# Swapping residues in a minibinder for Mediator subunit 9

The target is Mediator of RNA polymerase II transcription subunit 9, from Kluyveromyces.

Target sequence: MTGDTEKEQEPSSGEQQLNVLKRIHEILTKHSSTQTEFIPLLYHSLKQISKHPNNSSNSLDAATSSIRHRLKTAKTLLQQDPAAIELVSKTPEQWQLHIQEKKIELEKKTKHLQRLRESIQKQ

Starting binder: GLRRRIRELAEAVSEYFEFQREIRLALLALTGDDDNEEEVEEVEEMFGDATEEFFEELKEVFRRLEDDDDDDDD

Predicted starting complex, target first:
Amino acid sequence: MTGDTEKEQEPSSGEQQLNVLKRIHEILTKHSSTQTEFIPLLYHSLKQISKHPNNSSNSLDAATSSIRHRLKTAKTLLQQDPAAIELVSKTPEQWQLHIQEKKIELEKKTKHLQRLRESIQKQ
Amino acid sequence: GLRRRIRELAEAVSEYFEFQREIRLALLALTGDDDNEEEVEEVEEMFGDATEEFFEELKEVFRRLEDDDDDDDD
Repeated sequence: MTGDTEKEQEPSSGEQQLNVLKRIHEILTKHSSTQTEFIPLLYHSLKQISKHPNNSSNSLDAATSSIRHRLKTAKTLLQQDPAAIELVSKTPEQWQLHIQEKKIELEKKTKHLQRLRESIQKQ
Repeated sequence: GLRRRIRELAEAVSEYFEFQREIRLALLALTGDDDNEEEVEEVEEMFGDATEEFFEELKEVFRRLEDDDDDDDD
């Protein structure tokens, strides 16, 4: 009755999407020539800025480029799979809420950084 | 200069955490449809915490730069 047909012969369309998302997850966490975990590298760069502000420009540029490269690689994979794009994207309404929230968050962070920048310029 | 590079880093990190969060939520949706609201909340908190921690470190960097110039607030 119930247990006999649990293994069901469902089509594997969800498995295709899962494989793409797992691949992207690996790129965001492991697929790197430097480290499998990216977060410690970011914090290392911030600590270098705190200790040696004059020597931090190359480290900052390297960290930013590494992040953008991984994002580009992962988004390229996602763009090749429209079904995965729709799954990652929430419902149309949820997607618009997400984008609006992201815009608001970016504005807050930009304003915060601008205020810090103005404080530095008043030297 | 340095401030612009820090802003570019913050934008990239913000995009990175948001995208990584979206991928993790999509993975949860595929692997456990019925009852993974707790796991969804854990993912949301994890990336929220990571984002806050990162911006707190940035704030500390800018505060140290301010302290070198701003010596009479107290």

All structures and outcomes here are computed, not measured, so real binding may differ.

## Arg5Leu, Glu11Gly and Glu53Leu

Do these swaps in the binder harm binding?

Prediction: No, they are neutral. Leu5 still touches target Ser57 and Leu60 but cannot keep arginine's salt bridge to Asp61. Leu53 stays against target Tyr43 without the hydrogen bond, and Glu11 had little contact to lose. Those polar bonds look dispensable, though new contacts elsewhere may compensate. The starting design remains the current lead.

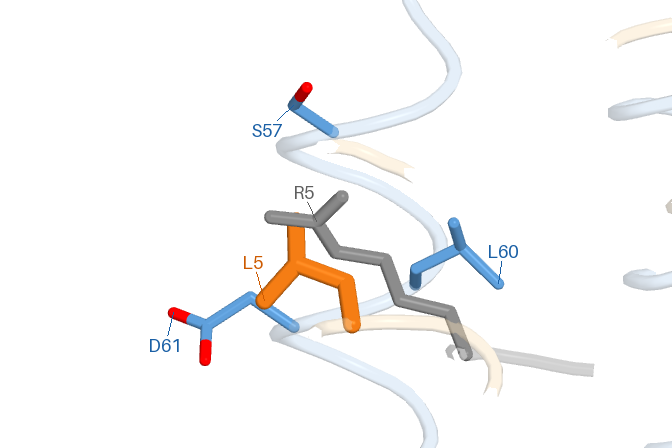
Arg5Leu beside target Ser57, Leu60 and Asp61, with the old side chain gray, the new one orange and target residues blue. These views use one predicted model apiece and draw its polar contacts as dashes; a bond that most other predictions lack is treated as absent in the text.

## Ser14Gly, Phe19Leu and Leu25Gly

How does this candidate's affinity compare?

Prediction: Affinity decreases, and no reliable pose emerges. In the current lead, Phe19 nestles among target Ile24, Leu28, Leu71, Ala74, Lys75 and Leu78. Leucine may underfill that largely hydrophobic pocket. Binder Ser14 and Leu25 have no lasting contacts, but two glycines could also loosen the first helix.

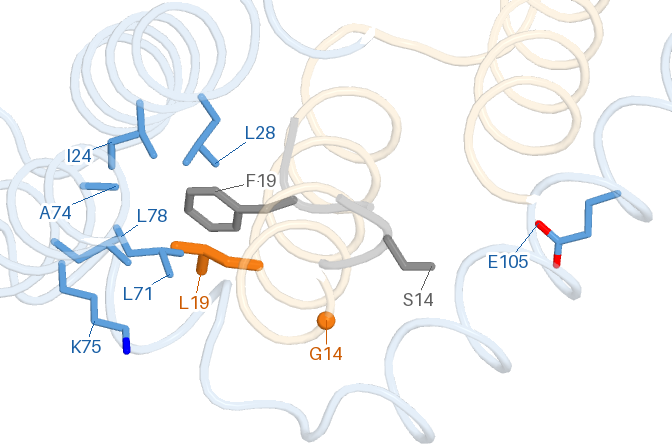
Phe19Leu and Ser14Gly, with target residues including Ile24, Leu28, Leu71 and Leu78.

## Ala50Ile and Leu58Met

What do these swaps do to binding?

Prediction: They enhance it. Both old residues, on the binder's second helix, only graze the target. Ile50 now reaches target Ile39 and makes a backbone hydrogen bond with Tyr43, while Met58 rests on target Leu46. Longer hydrophobic side chains seem to outweigh losses elsewhere, including binder Glu53's hydrogen bond. This becomes the current lead.

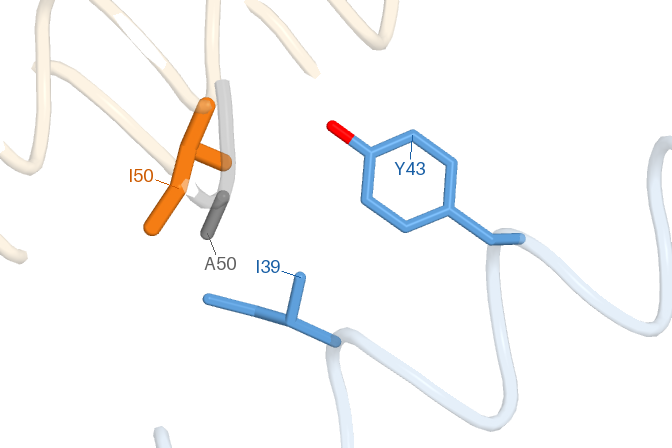
Ala50Ile with target Ile39 and Tyr43.

## Ala12Ser, Val40Ala and Glu60Ala

Is this candidate going to bind worse?

Prediction: Yes, worse. Ser12 keeps alanine's contact with target Ile67 and adds a hydrogen bond to Arg68, while binder positions 40 and 60 have little or no contact either way. The contacts do not explain the decline, and the swaps are dropped.

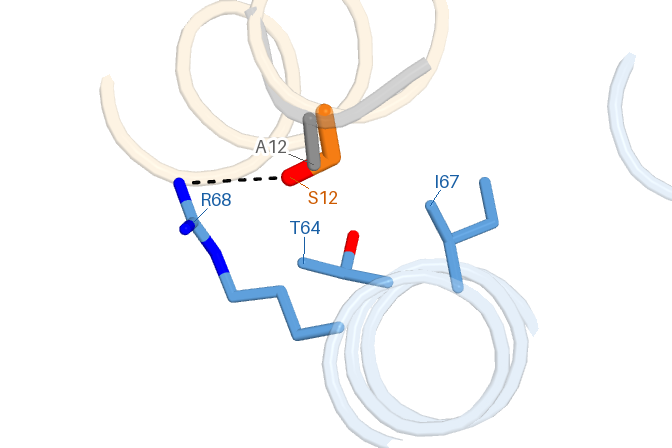
Ala12Ser with target Thr64, Ile67 and Arg68, the old binder overlaid on the new pose.

## Thr31Glu, Glu57Leu and Val61Ala

Are these swaps deleterious?

Prediction: No, they are advantageous. Glu31 retains contact with target Leu18 and adds a salt bridge to Lys22. Leu57 gives up a salt bridge to target Lys47 but lies across Tyr43, Leu46, Lys47 and Ser50, a patch whose ring and carbon chains plausibly suit leucine. Ala61 meets target Pro53, although binder Ile50 leaves target Ile39. No single swap can claim the gain, and all three enter the current lead.

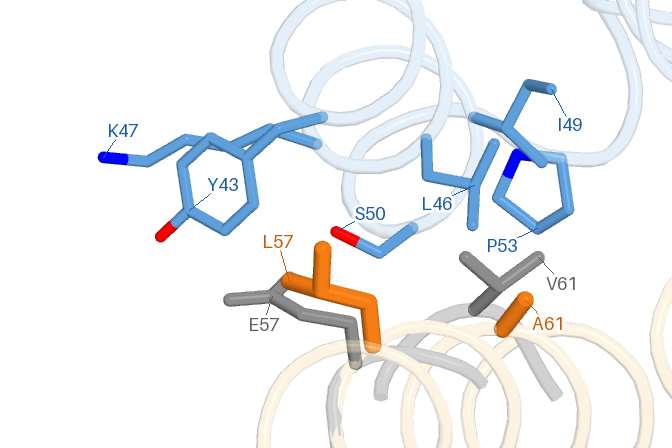
Glu57Leu and Val61Ala with target Tyr43, Leu46, Lys47, Ile49, Ser50 and Pro53.

## Glu8Ala, Leu25Ile and Glu37Val

What is the effect on affinity?

Prediction: Nothing discernible. Ile25 sits against target Trp95 as leucine does. Ala8 only brushes target Thr64 and Arg68, and Val37 skims target Ile99 and Lys103. The current lead stays.

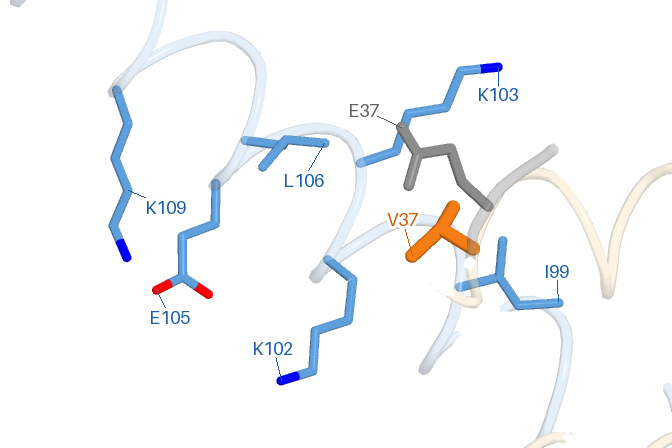
Glu37Val, with target residues including Ile99 and Lys103.

## Phe19Leu, Leu30Val and Arg64Lys

How does binding respond to these swaps?

Prediction: It is impaired. Of the target pocket around phenylalanine, Leu19 reaches only Leu28 and Leu71. Val30 keeps target Leu18 but loses Gln17 and Leu87. Lys64 preserves arginine's hydrogen bond to the backbone of target Ser50, so the two shrunken hydrophobic side chains are the likelier cause.

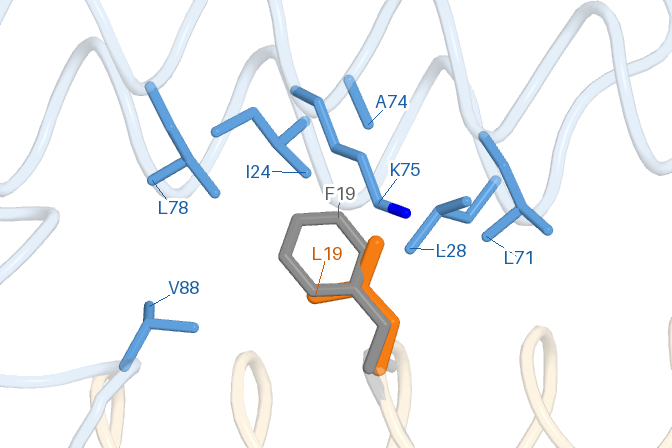
Phe19Leu, with target residues including Ile24, Leu28, Leu71 and Leu78.

## Ala12Phe, Tyr16Leu and Arg24Asn

Will this candidate bind less well?

Prediction: Yes, far less well, with no dependable pose. In the current lead, Tyr16 hydrogen-bonds to the backbone of target Leu28 and touches Phe38, Ile39 and Ile67. Leucine has neither its ring nor its hydroxyl. Phe12 may also crowd target Ile67, where alanine fits, whereas Arg24 has little contact to lose. The three effects cannot be separated.

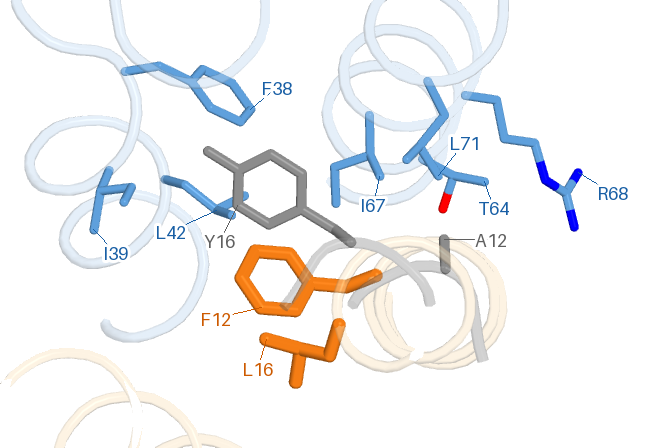
Tyr16Leu and Ala12Phe overlaid on the earlier pose, with target residues including Phe38, Ile39 and Ile67.

## Leu2Met, Leu25Ile and Asn36Val

Is this combination detrimental to binding?

Prediction: No, it helps. Met2 keeps target Asn54 and Ser57, and Ile25 keeps target Trp95. Where Asn36 hardly reaches the target, Val36 finds a hydrophobic partner in Ile99. That may contribute, as may new contacts from binder Ile23 to target His25 and binder Leu65 to target Asn54. This candidate becomes the current lead.

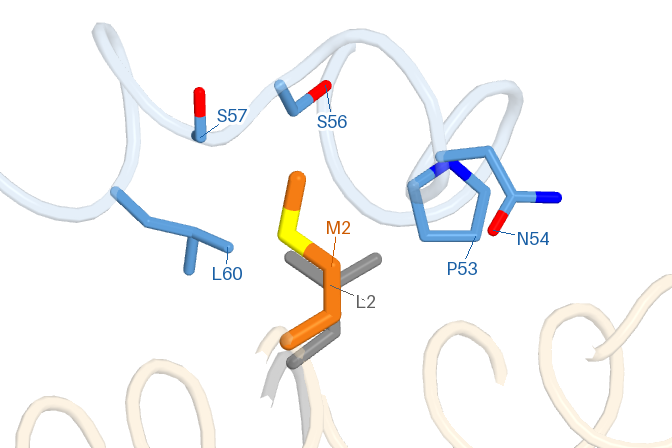
Leu2Met with target Pro53, Asn54, Ser56, Ser57 and Leu60.

## Glu22Arg, Ile23Val and Phe62Lys

How do these swaps affect affinity?

Prediction: There is no clear effect. Arg22 adds hydrogen bonds to the backbone of target Val88 and Ser89, while the shorter Val23 loses target Val88 but holds Ile24 and His25. Gain and loss may cancel, and binder position 62 makes no lasting contact either way. The current lead is unchanged.

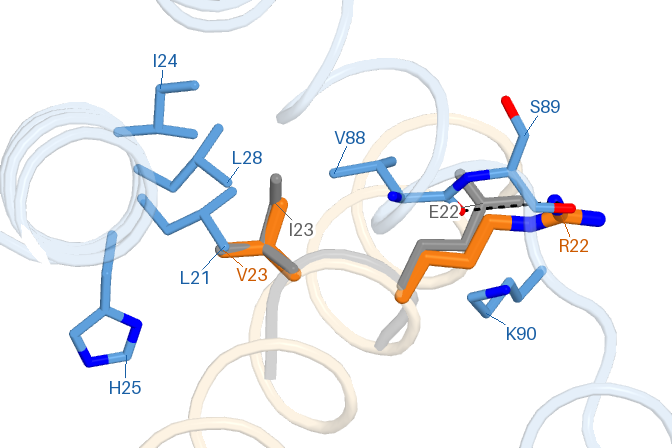
Ile23Val and Glu22Arg, with target residues including Ile24, His25, Val88 and Ser89.

## Ile6Leu and Glu44Asn

What does this pair do to binding?

Prediction: It weakens binding. Leu6 still touches target Leu60, but Asn44 loses glutamate's contact with target Pro92. The binder also shifts, breaking the salt bridge from its Glu15 to target Lys75. Either leucine's different branching or the shorter asparagine could be responsible.

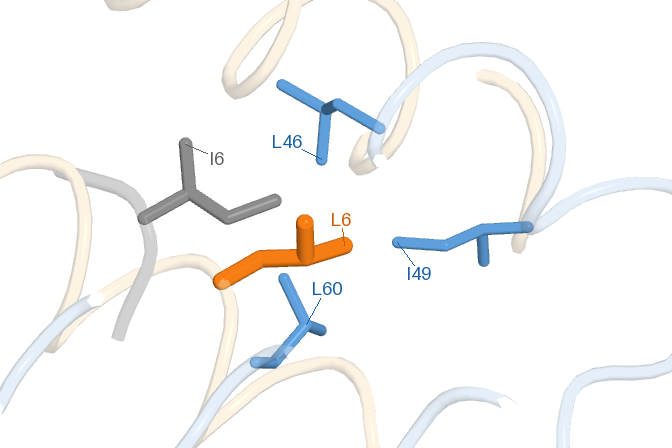
Ile6Leu with target Leu46, Ile49 and Leu60, the old binder overlaid on the new pose.

## Arg24Thr and Ala29Gly

Does this candidate bind worse?

Prediction: No, about equally. Thr24 only grazes target His25, and Gly29 loses most of alanine's contact with target Trp95. Binder Glu37 trades its salt bridge with target Lys103 for contact with Gln96. These changes appear tolerable, but the swaps are not kept.

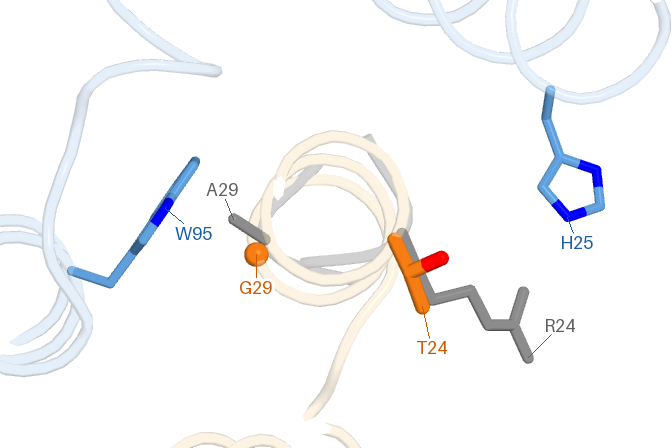
Ala29Gly and Arg24Thr with target His25 and Trp95.

## Ile23Val and Glu37Ala

Do these swaps hurt binding?

Prediction: Yes, they are deleterious. The pose moves, Val23 loses target Ile24, His25 and Val88, and Ala37 cannot pair with target Lys103. Earlier candidates tolerate Val23 and the loss of that salt bridge separately, so the combination may be what unsettles the binder.

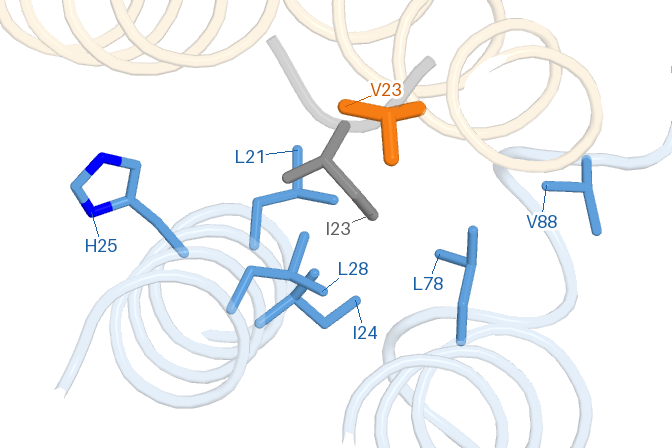
Ile23Val, with target residues including Ile24, His25 and Val88.

## Arg5Lys, Ala12Leu and Arg64Lys

What happens to affinity with these swaps?

Prediction: It stays about level, and the current lead stands. Lys5 preserves the salt bridge to target Asp61, Leu12 touches target Thr64 instead of Ile67, and Lys64 still bonds to target Ser50. Tolerance of Arg64Lys here suggests that its earlier companions, Phe19Leu and Leu30Val, account for that candidate's decline.

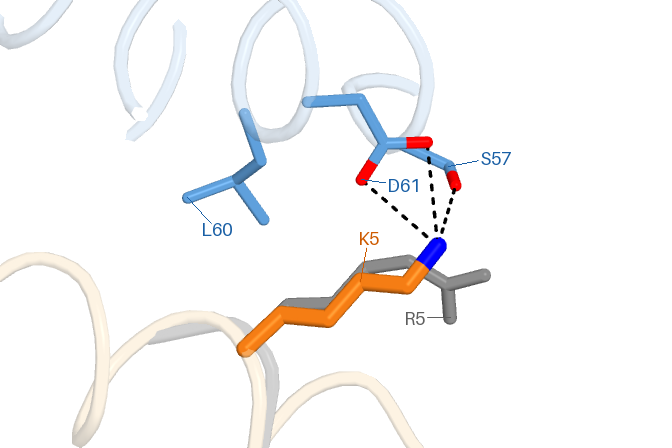
Arg5Lys with target Ser57, Leu60 and Asp61.

## Leu9Phe, Glu37Ala and Asp68Ala

What does this set do to binding?

Prediction: It impairs binding. Phe9 adds target Leu42, Ile49 and Ile67 to leucine's contacts, but binder Phe54 loses target Leu42 and Tyr43, and binder Glu53 loses its hydrogen bond to that tyrosine. The new ring may displace its own neighbors. Ala37 also forfeits the salt bridge to target Lys103, which could contribute, while Ala68 stays peripheral.

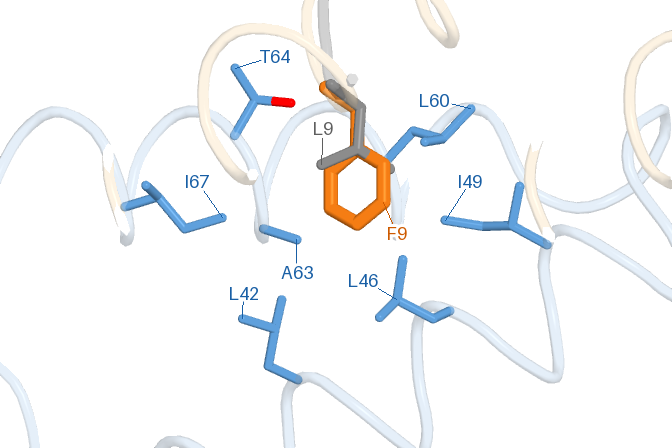
Leu9Phe, with target residues including Leu42, Leu46, Ile49 and Leu60.

## Glu22Arg, Leu27Tyr and Glu53Gln

Is this candidate a weaker binder?

Prediction: No, it is about equal. Arg22 hydrogen-bonds to the target backbone from Val88 to Lys90. Tyr27 keeps target Leu21 but exchanges Lys22 and His25 for Leu18, Gln53 nearly lets go of target Tyr43, and binder Glu31 loses its salt bridge. The changes may offset one another, and none is carried forward.

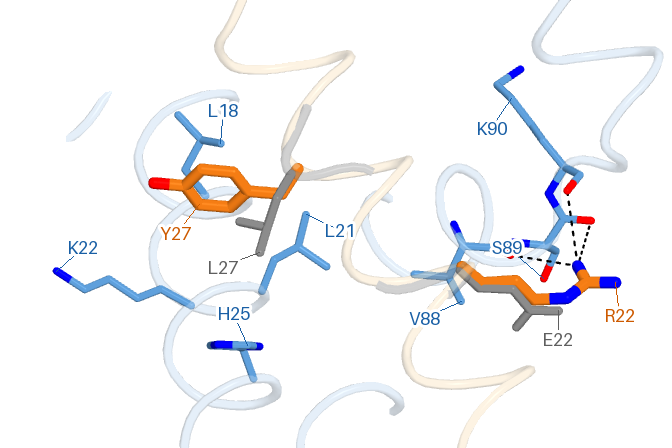
Leu27Tyr and Glu22Arg, with target residues including Leu18, Leu21, Val88 and Lys90.

## The final design

The best design is the candidate that adds Leu2Met, Leu25Ile and Asn36Val to the earlier Ala50Ile, Leu58Met, Thr31Glu, Glu57Leu and Val61Ala. It is predicted to bind far better than the start, with a confidently modelled interface.

Final binder: GMRRRIRELAEAVSEYFEFQREIRIALLALEGDDDVEEEVEEVEEMFGDITEEFFELMKEAFRRLEDDDDDDDD

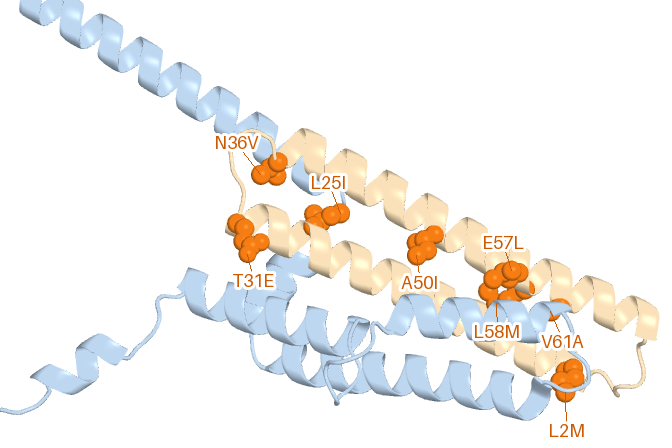
The final complex, with the target pale blue, the binder pale orange and side chains that differ from the start as orange spheres.

## What this target wants from a binder

On the binder's first helix, the predictions favor keeping two aromatics: Phe19 in the pocket around target Leu28 and Leu71, and Tyr16 bonded to the target backbone. Aliphatic Ile6, Leu9, Ile23 and Leu30 extend that hydrophobic face. Binder Glu15 and Glu31 add acidic partners for target Lys75 and Lys22.

On the second helix, they favor hydrophobic Phe54, Leu57 and Met58 over the patch around target Tyr43 and Leu46, a small Ala61 against target Pro53, and Val36 against target Ile99. Binder Glu37 pairs with target Lys103, and either arginine or lysine at binder position 64 reaches the target backbone.

Because the swaps come in groups, these preferences are inferences. The predictions argue against shrinking the binder's main hydrophobic side chains, adding aromatic bulk at its positions 9 or 12, or putting several glycines into a helix. They also give little reason to chase hydrogen bonds alone: several candidates gain them without improving, while every improved candidate adds hydrophobic contact.